The target is a bacterial AraC-type helix-turn-helix protein, possibly a single domain of it.

Target sequence: MSASSFHKHFRAVTSLSPLQFQKQLRLIEARRLMLAAGNTASSAAFAVGYESVPQFTREYRRMFGLPPARDMEAAKEKVRAAA

Starting nanobody binder, numbered sequentially along the chain: QVQLVESGGGLVQPGGSLRLSCAASGSIFSVWRKGWYRQAPGKQRELVAHIYSTGYKKYADSVKGRFTISRDNAKNTVYLQMNSLKPEDTAVYYCNEQGLFGDGSGSDDGTGYNSWGQGTQVTVSS

Computed backbone of the complex, before any changes:
């Protein structure tokens, strides 16, 4: 499969370019690190390849609806409500 | 190849209710932000509601307390429950899916995905 054919197929399946897909995976992994491993927003951002915590925070909020710290607090509240 | 199909529009009296549905086909990403927008004749398209993969919801002030956005990931469908409808809610309602970062850091290459439905007409008239 040629690189051009792969790119077309990837976009047809995912509705994303490979670069856009990678950006989304970084944010998903960062969220997992904060929820499961207890990472701070800063340490999660750097762990997944961000060089700028403000940029990470903006992109995180765009994808998940809240900044990292607020999202973690909301997740704790959901666990308490379910208990 | 993501396609969004809205349904559930119609004519309703003031104070009435409608439920809009938006079925997505070809999409495999439930993490993308979904939303409803509306456009009245002669006006710009405006946000009605967003729902994020985390379950967070945002509403325009004009619809808070009357409209509820929800999603069913198993059916890949987003809903808008509209109660206490008013004549000013008359518009074409559009479903939207967006999964891109629009922070300006690589704007055109990071913000290119944005999928819209064809729209469904909602008319609130006595």
């Amino acid at each position: 499969m040629s690189a051009s054919s792969f790119h077309k197929h990837f976009r047809a399946v995912t509705s994303l370019s490979p670069l856009q897909f990678q950006k989304q995976l970084r944010l998903i992994e960062a969220r997992r690190l904060m929820l499961a491993a207890g990472n701070t927003a800063s340490s999660a951002a750097f762990a997944v390849g961000y060089e700028s915590v403000p940029q990470f925070t903006r992109e995180y909020r765009r994808m998940f609806g809240l900044p990292p710290a607020r999202d973690m607090e909301a997740a704790k509240e959901k666990v308490r409500a379910a208990a | 190849q993501v396609q969004l199909v809205e349904s559930g529009g119609g004519l309703v009296q003031p104070g009435g209710s409608l439920r809009l549905s938006c079925a997505a086909s070809g999409s495999i990403f439930s993490v993308w932000r979904k939303g409803w927008y509306r456009q009245a004749p002669g006006k710009q398209r405006e946000l009605v509601a967003h729902i994020y993969s985390t379950g967070y919801k945002k509403y325009a002030d004009s619809v808070k307390g009357r409209f509820t956005i929800s999603r069913d990931n198993a059916k890949n469908t987003v809903y808008l429950q509209m109660n206490s409808l008013k004549p000013e809610d008359t518009a074409v309602y559009y479903c939207n899916e967006q999964g891109l970062f629009g922070d300006g850091s690589g704007s055109d290459d990071g913000t290119g995905y944005n999928s819209w439905g064809q729209g469904t007409q909602v008319t609130v008239s006595s």

The structures and effects described here come from a computational model and have not been verified by experiment.

## Candidate 1: positions 54 and 113

For binding to the target, replacing threonine 54 with serine and tyrosine 113 with histidine is predicted to be beneficial relative to the starting design. In CDR2, Ser54 keeps the packing and backbone hydrogen bond with target Phe64 but loses a bond to target Lys78. His113 in CDR3 remains peripheral, while binder Leu100 and Thr111 gain contacts. Neither replacement can be credited alone. Both are kept, and this design becomes the reference, the best so far, on which the next candidate is built.

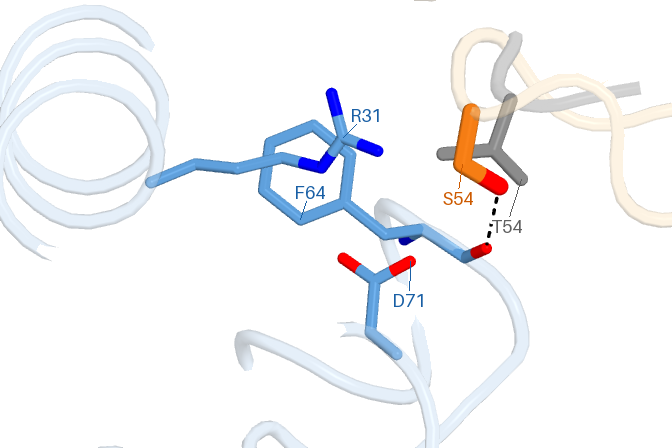
Threonine 54 (gray) to serine (orange), with target Arg31, Phe64 and Asp71 (blue). Throughout, dashed lines are the polar contacts of just the one model drawn; only those that persist from model to model count as bonds in the text.

## Candidate 2: position 99

Relative to the reference, changing glycine 99 to serine is predicted to strengthen the association. This CDR3 residue only grazes the target, at Gln24 before and Leu16 afterwards. However, binder Phe101 gains packing on target Leu16 and Gln24, and Ser54 recovers its bond, although Leu100 loses contacts. The less flexible serine may act by reshaping the loop. It is carried forward.

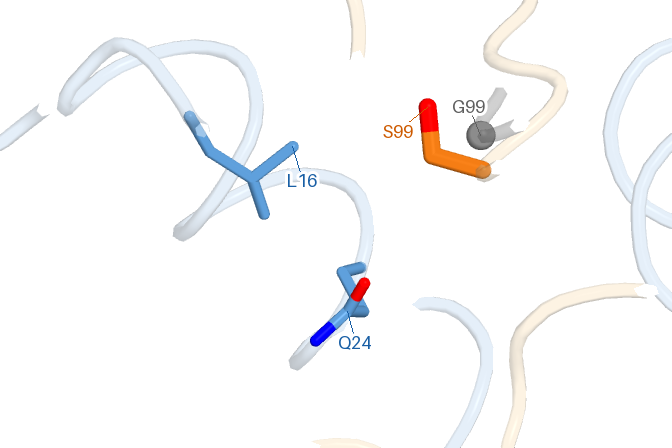
Glycine 99 to serine, with target Leu16 and Gln24.

## Candidate 3: positions 31 and 107

Changing valine 31 to isoleucine and serine 107 to glutamate makes the predicted interaction weaker than the reference's. Ile31 in CDR1 adds packing on target Met63, but Glu107 in CDR3 lies near the like-charged target Glu59, and binder Phe101 loses its new contacts. These costs may outweigh the gain.

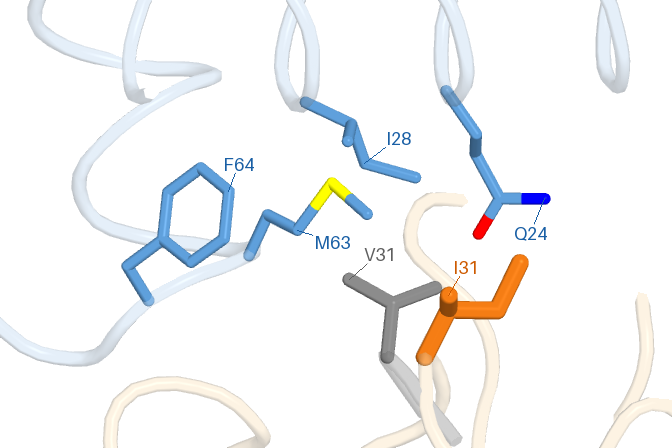
Valine 31 to isoleucine, with target Gln24, Ile28, Met63 and Phe64.

## Candidate 4: position 52

For modelled binding, tyrosine 52 to arginine is strongly detrimental. Arg52 in CDR2 still packs against target Phe64 and Gly65 and adds hydrogen bonds to the backbone of target Arg61 and Arg62. The contacts alone do not explain the decline, but an uncharged aromatic ring may suit this surface better than a flexible, charged chain.

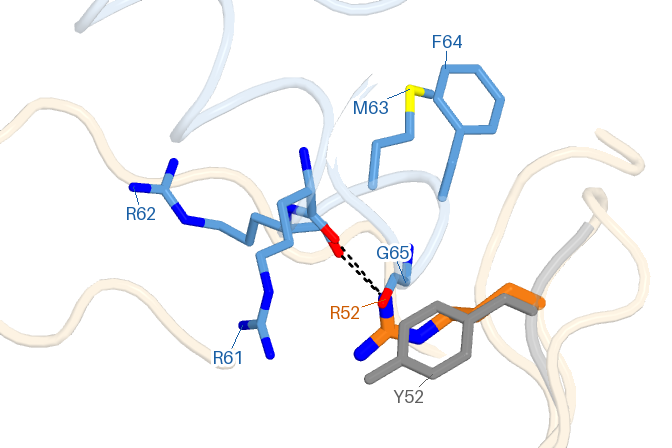
Tyrosine 52 to arginine, with target Arg61 through Gly65.

## Candidate 5: positions 99, 101 and 108

Relative to the reference, changing serine 99 to arginine, phenylalanine 101 to leucine and aspartate 108 to asparagine greatly weakens the predicted association. Arg99 bonds to the backbone of target Thr14. However, Leu101 retains only target Leu16, giving up Gln20, Lys23 and Gln24, and neutral Asn108 forfeits the salt bridge to target Lys23. Together these CDR3 losses plausibly account for the result.

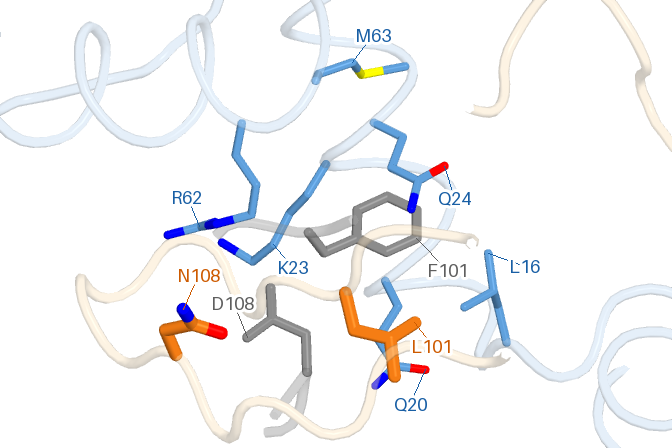
Phenylalanine 101 to leucine and aspartate 108 to asparagine, with target Leu16, Gln20, Lys23, Gln24 and Arg62.

## Candidate 6: position 112

Changing glycine 112 to proline makes the computed interaction much weaker. The glycine only brushes target Ser15 and Gln20, and the proline has no stable contact. The binder shifts, and its Val31, Ser54 and Phe101 each lose an interaction. CDR3 may need a backbone conformation here that glycine readily permits.

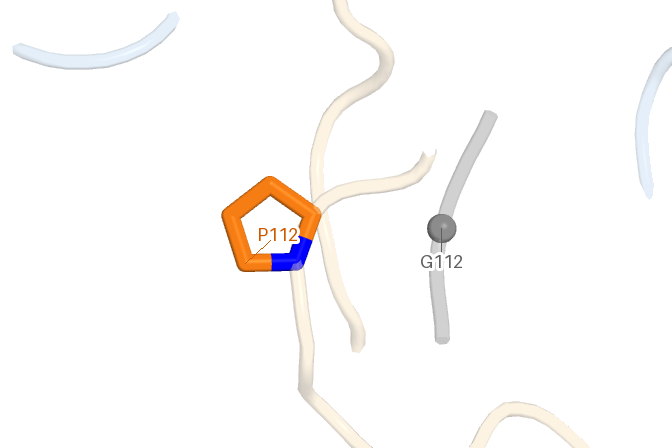
Glycine 112 to proline, with the reference laid onto the new pose and no target residue close enough to draw.

## Candidate 7: positions 52, 55 and 99

For predicted binding, the combination of tyrosine 52 to arginine, glycine 55 to methionine and serine 99 to arginine is highly detrimental. The model finds no reliable placement for the binder, so new contacts cannot be assigned. Arg52 is already unfavorable alone, and the contributions of the other two remain unknown.

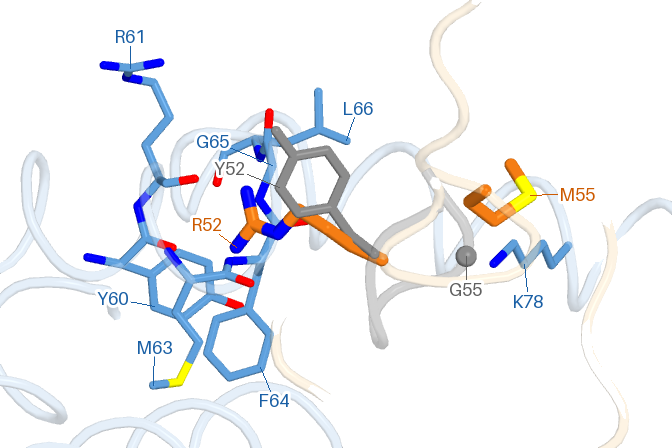
Tyrosine 52 to arginine and glycine 55 to methionine, laid onto the reference's pose, with target Phe64, Gly65, Leu66 and Lys78.

## Candidate 8: positions 52 and 107

Relative to the reference, changing tyrosine 52 to threonine and serine 107 to isoleucine is predicted to weaken the association sharply, leaving the binding mode uncertain. Ser107 hardly meets the target, so the likelier cause is that threonine is too short to cover target Phe64 and Gly65 as the ring does.

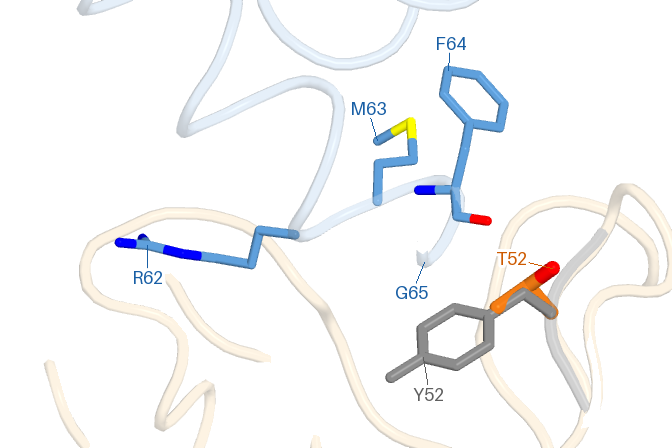
Tyrosine 52 to threonine, laid onto the reference's pose, with target Arg62 through Gly65.

## Candidate 9: positions 54, 101 and 113

Changing serine 54 to threonine, phenylalanine 101 to tyrosine and histidine 113 to tyrosine makes the modelled interaction far weaker. The two restored starting residues keep the reference's contacts. Tyr101 hydrogen-bonds to target Glu59 and leaves target Leu16, Gln20 and Gln24 as the pose shifts. Its hydroxyl may draw the ring away from that patch, though the reversions may also contribute.

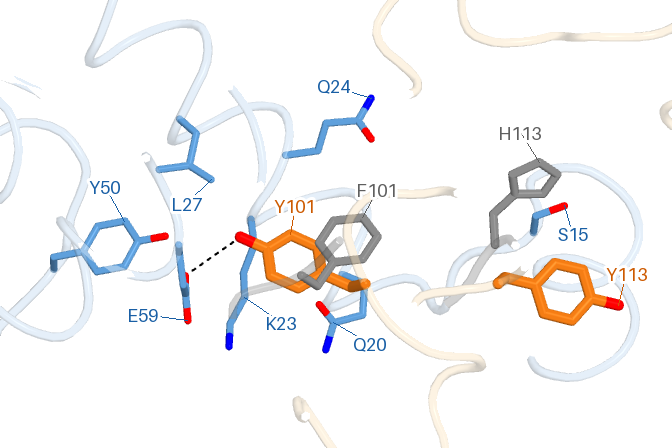
Phenylalanine 101 and histidine 113 each to tyrosine, with target Ser15, Gln20, Lys23, Gln24 and Glu59.

## Candidate 10: positions 54, 55 and 101

For binding, changing serine 54 to glycine, glycine 55 to tyrosine and phenylalanine 101 to tyrosine is predicted to be very detrimental. No dependable pose emerges. The replacements disturb both the CDR2 turn beside target Phe64 and the CDR3 packing residue, and their effects cannot be separated.

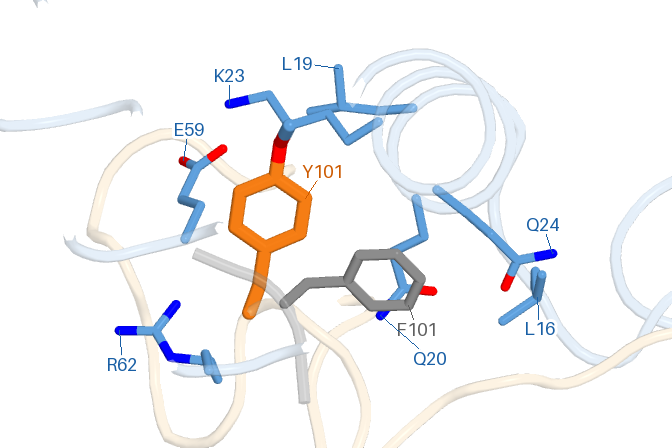
Phenylalanine 101 to tyrosine, with target Leu16, Gln20, Lys23, Gln24 and Glu59.

## Candidate 11: positions 54 and 108

Relative to the reference, changing serine 54 to lysine and aspartate 108 to tyrosine severely weakens the computed association, and the binder cannot be placed with confidence. Lysine may be too long for the site beside target Phe64, and tyrosine cannot form a salt bridge with target Lys23. Either could be responsible.

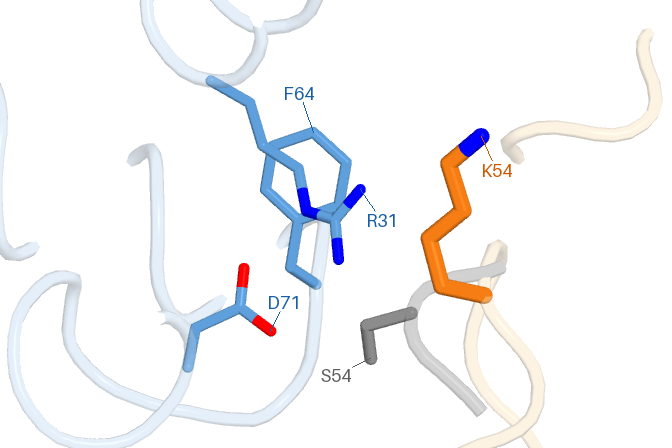
Serine 54 to lysine, with target Arg31, Phe64 and Asp71.

## Candidate 12: position 29

Changing phenylalanine 29 to proline makes the predicted interaction much weaker, with no settled pose. In the reference, this CDR1 ring rests against target Thr14, Phe21 and Gln24. Proline removes the aromatic surface and constrains the backbone, and both effects may matter.

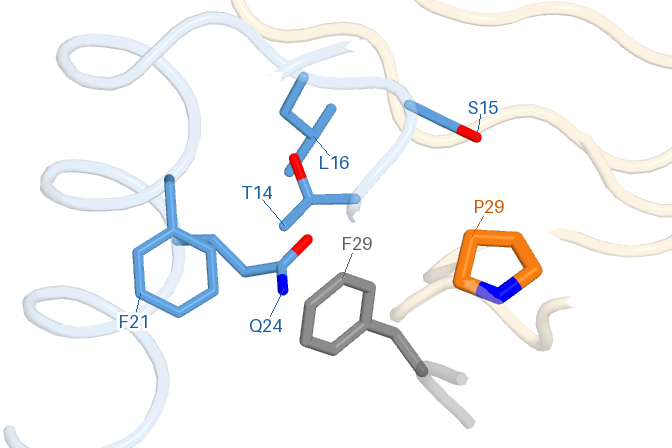
Phenylalanine 29 to proline, laid onto the reference's pose, with target Thr14, Phe21 and Gln24.

## Candidate 13: positions 28 and 108

For modelled binding, changing isoleucine 28 to leucine and aspartate 108 to asparagine is detrimental. Residue 28 in CDR1 merely exchanges target Thr14 for Val13. Asn108 loses the salt bridge to target Lys23, and binder Phe101 leaves target Leu16. The missing charge is a plausible cause, although it is never tested alone.

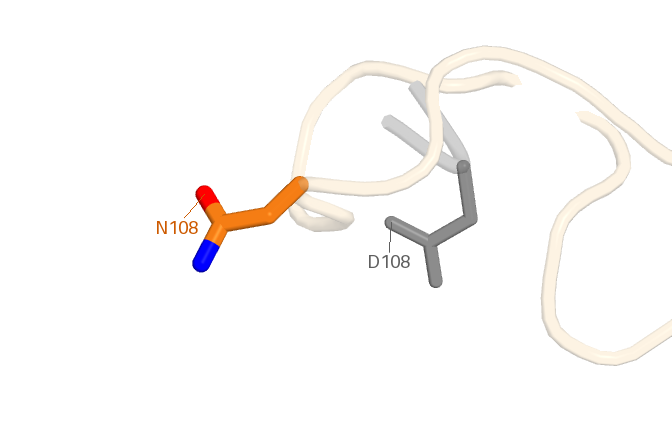
Aspartate 108 to asparagine, with the reference laid onto the new pose and no target residue close enough to draw.

## Candidate 14: positions 100, 104 and 113

Relative to the reference, changing leucine 100 to aspartate, glycine 104 to histidine and histidine 113 to leucine greatly weakens the predicted association. Asp100 trades packing on target Arg62 for a hydrogen bond to target Gln20. His104 makes no lasting contact, and Leu113 only skims target Ser15, where histidine packs. The pose shifts and binder Phe101 leaves target Leu16 and Gln20, suggesting that the new polar contacts do not repay the lost packing.

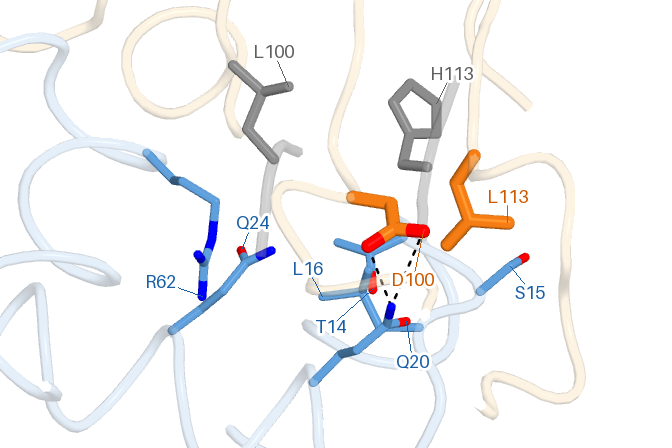
Leucine 100 to aspartate and histidine 113 to leucine, with target Ser15, Leu16, Gln20 and Arg62.

## Candidate 15: positions 100 and 101

Changing leucine 100 to methionine and phenylalanine 101 to isoleucine makes the predicted interaction stronger. Met100 still packs on target Arg62 and adds a hydrogen bond to it through its own backbone. Ile101 retains target Gln20, Lys23 and Gln24 while exchanging Leu16 for Met63. The two nonpolar side chains may fit better as a pair, and both enter the reference.

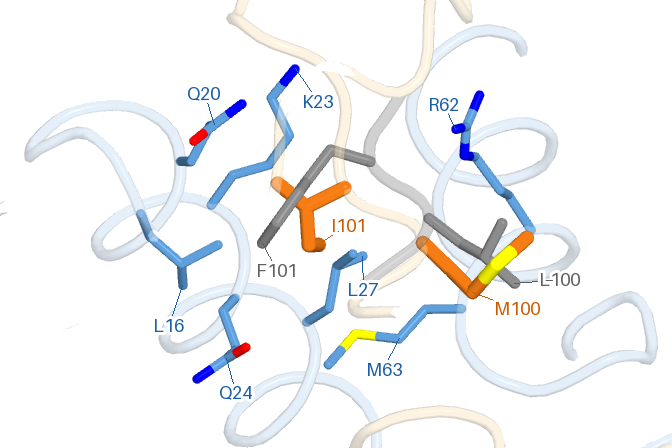
Leucine 100 to methionine and phenylalanine 101 to isoleucine, with target Gln20, Lys23, Gln24, Arg62 and Met63.

## Candidate 16: positions 56, 107 and 110

For binding, changing tyrosine 56 to glutamate, serine 107 to proline and glycine 110 to aspartate is predicted to be beneficial. Glu56 in CDR2 preserves packing on target Gly65 and Leu66, and residue 107 remains without a stable contact. Asp110 in CDR3 forms a salt bridge with target Arg62, which glycine only grazes. Binder Lys58, Ile101 and Asp103 gain hydrogen bonds, although Phe29, Met100 and Ile101 each lose a contact. The charge pair is an appealing explanation but is not isolated. All three replacements are retained.

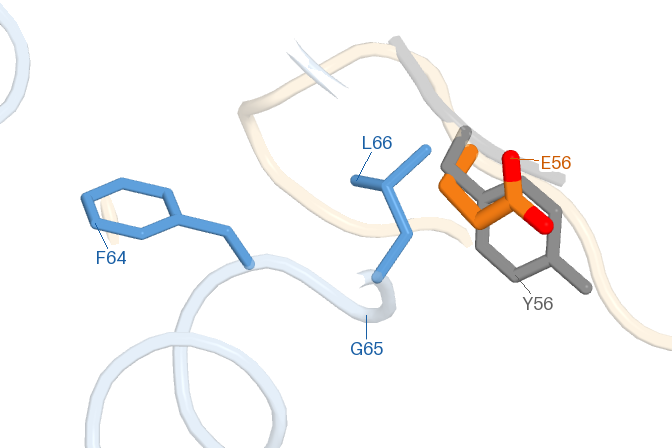
Tyrosine 56 to glutamate, with target Phe64, Gly65 and Leu66.

## Candidate 17: positions 52 and 112

Relative to the reference, changing tyrosine 52 to glutamate and glycine 112 to serine is expected to weaken the association greatly, and the model yields no trustworthy pose. The ring covering target Met63, Phe64 and Gly65 is removed, together with a glycine that may shape CDR3. Both positions are also sensitive when changed alone.

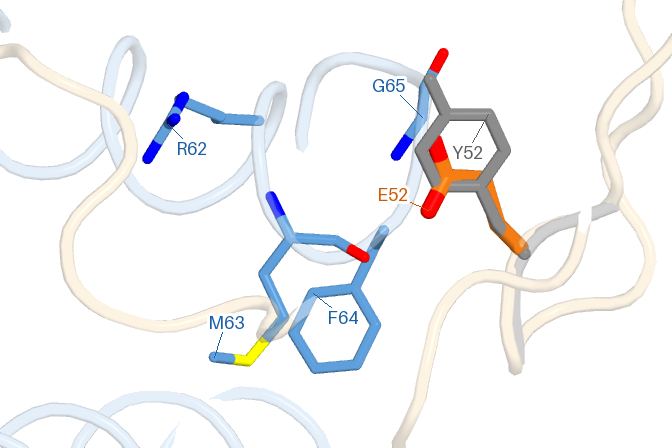
Tyrosine 52 to glutamate, laid onto the reference's pose, with target Arg62 through Gly65.

## The resulting design

Candidate 16 is the best overall, with a confidently modelled interface and much stronger predicted binding than the starting design. It carries the replacements Ser54, Glu56, Ser99, Met100, Ile101, Pro107, Asp110 and His113.

Final sequence: QVQLVESGGGLVQPGGSLRLSCAASGSIFSVWRKGWYRQAPGKQRELVAHIYSSGEKKYADSVKGRFTISRDNAKNTVYLQMNSLKPEDTAVYYCNEQSMIGDGSGPDDDTGHNSWGQGTQVTVSS

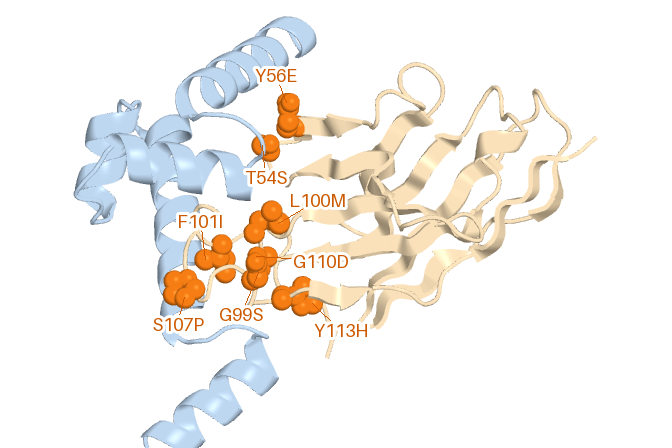
The final complex, with the target in pale blue, the binder in pale orange and side chains that differ from the start as orange spheres.

The predictions favor aromatic rings at two binder positions: Phe29 against target Thr14 and Phe21, and Tyr52 across target Met63 to Gly65. Binder Val31 and Trp32 add packing on target Ile28 and Leu16, respectively, while a small hydroxyl-bearing residue at position 54 bonds to the backbone of target Phe64.

In CDR3, the model favors serine at 99, glycine at 112 and nonpolar residues at 100 and 101, with Met100 on target Arg62 and Ile101 on target Leu16, Gln20 and Lys23. Shape may matter as well, since leucine at 101 loses packing that isoleucine keeps. Binder Asp103 and Asp110 pair with target Arg58 and Arg62. Asp108 also appears worth keeping, although its final contact is a backbone bond to target Gln20 rather than the earlier salt bridge.

The predictions argue most clearly against proline at binder positions 29 or 112 and against losing the ring at 52. More tentatively, they disfavor polar groups at 100 or 101 and an acidic side chain near target Glu59. Extra hydrogen bonds do not by themselves ensure better predicted binding, particularly where they displace packing.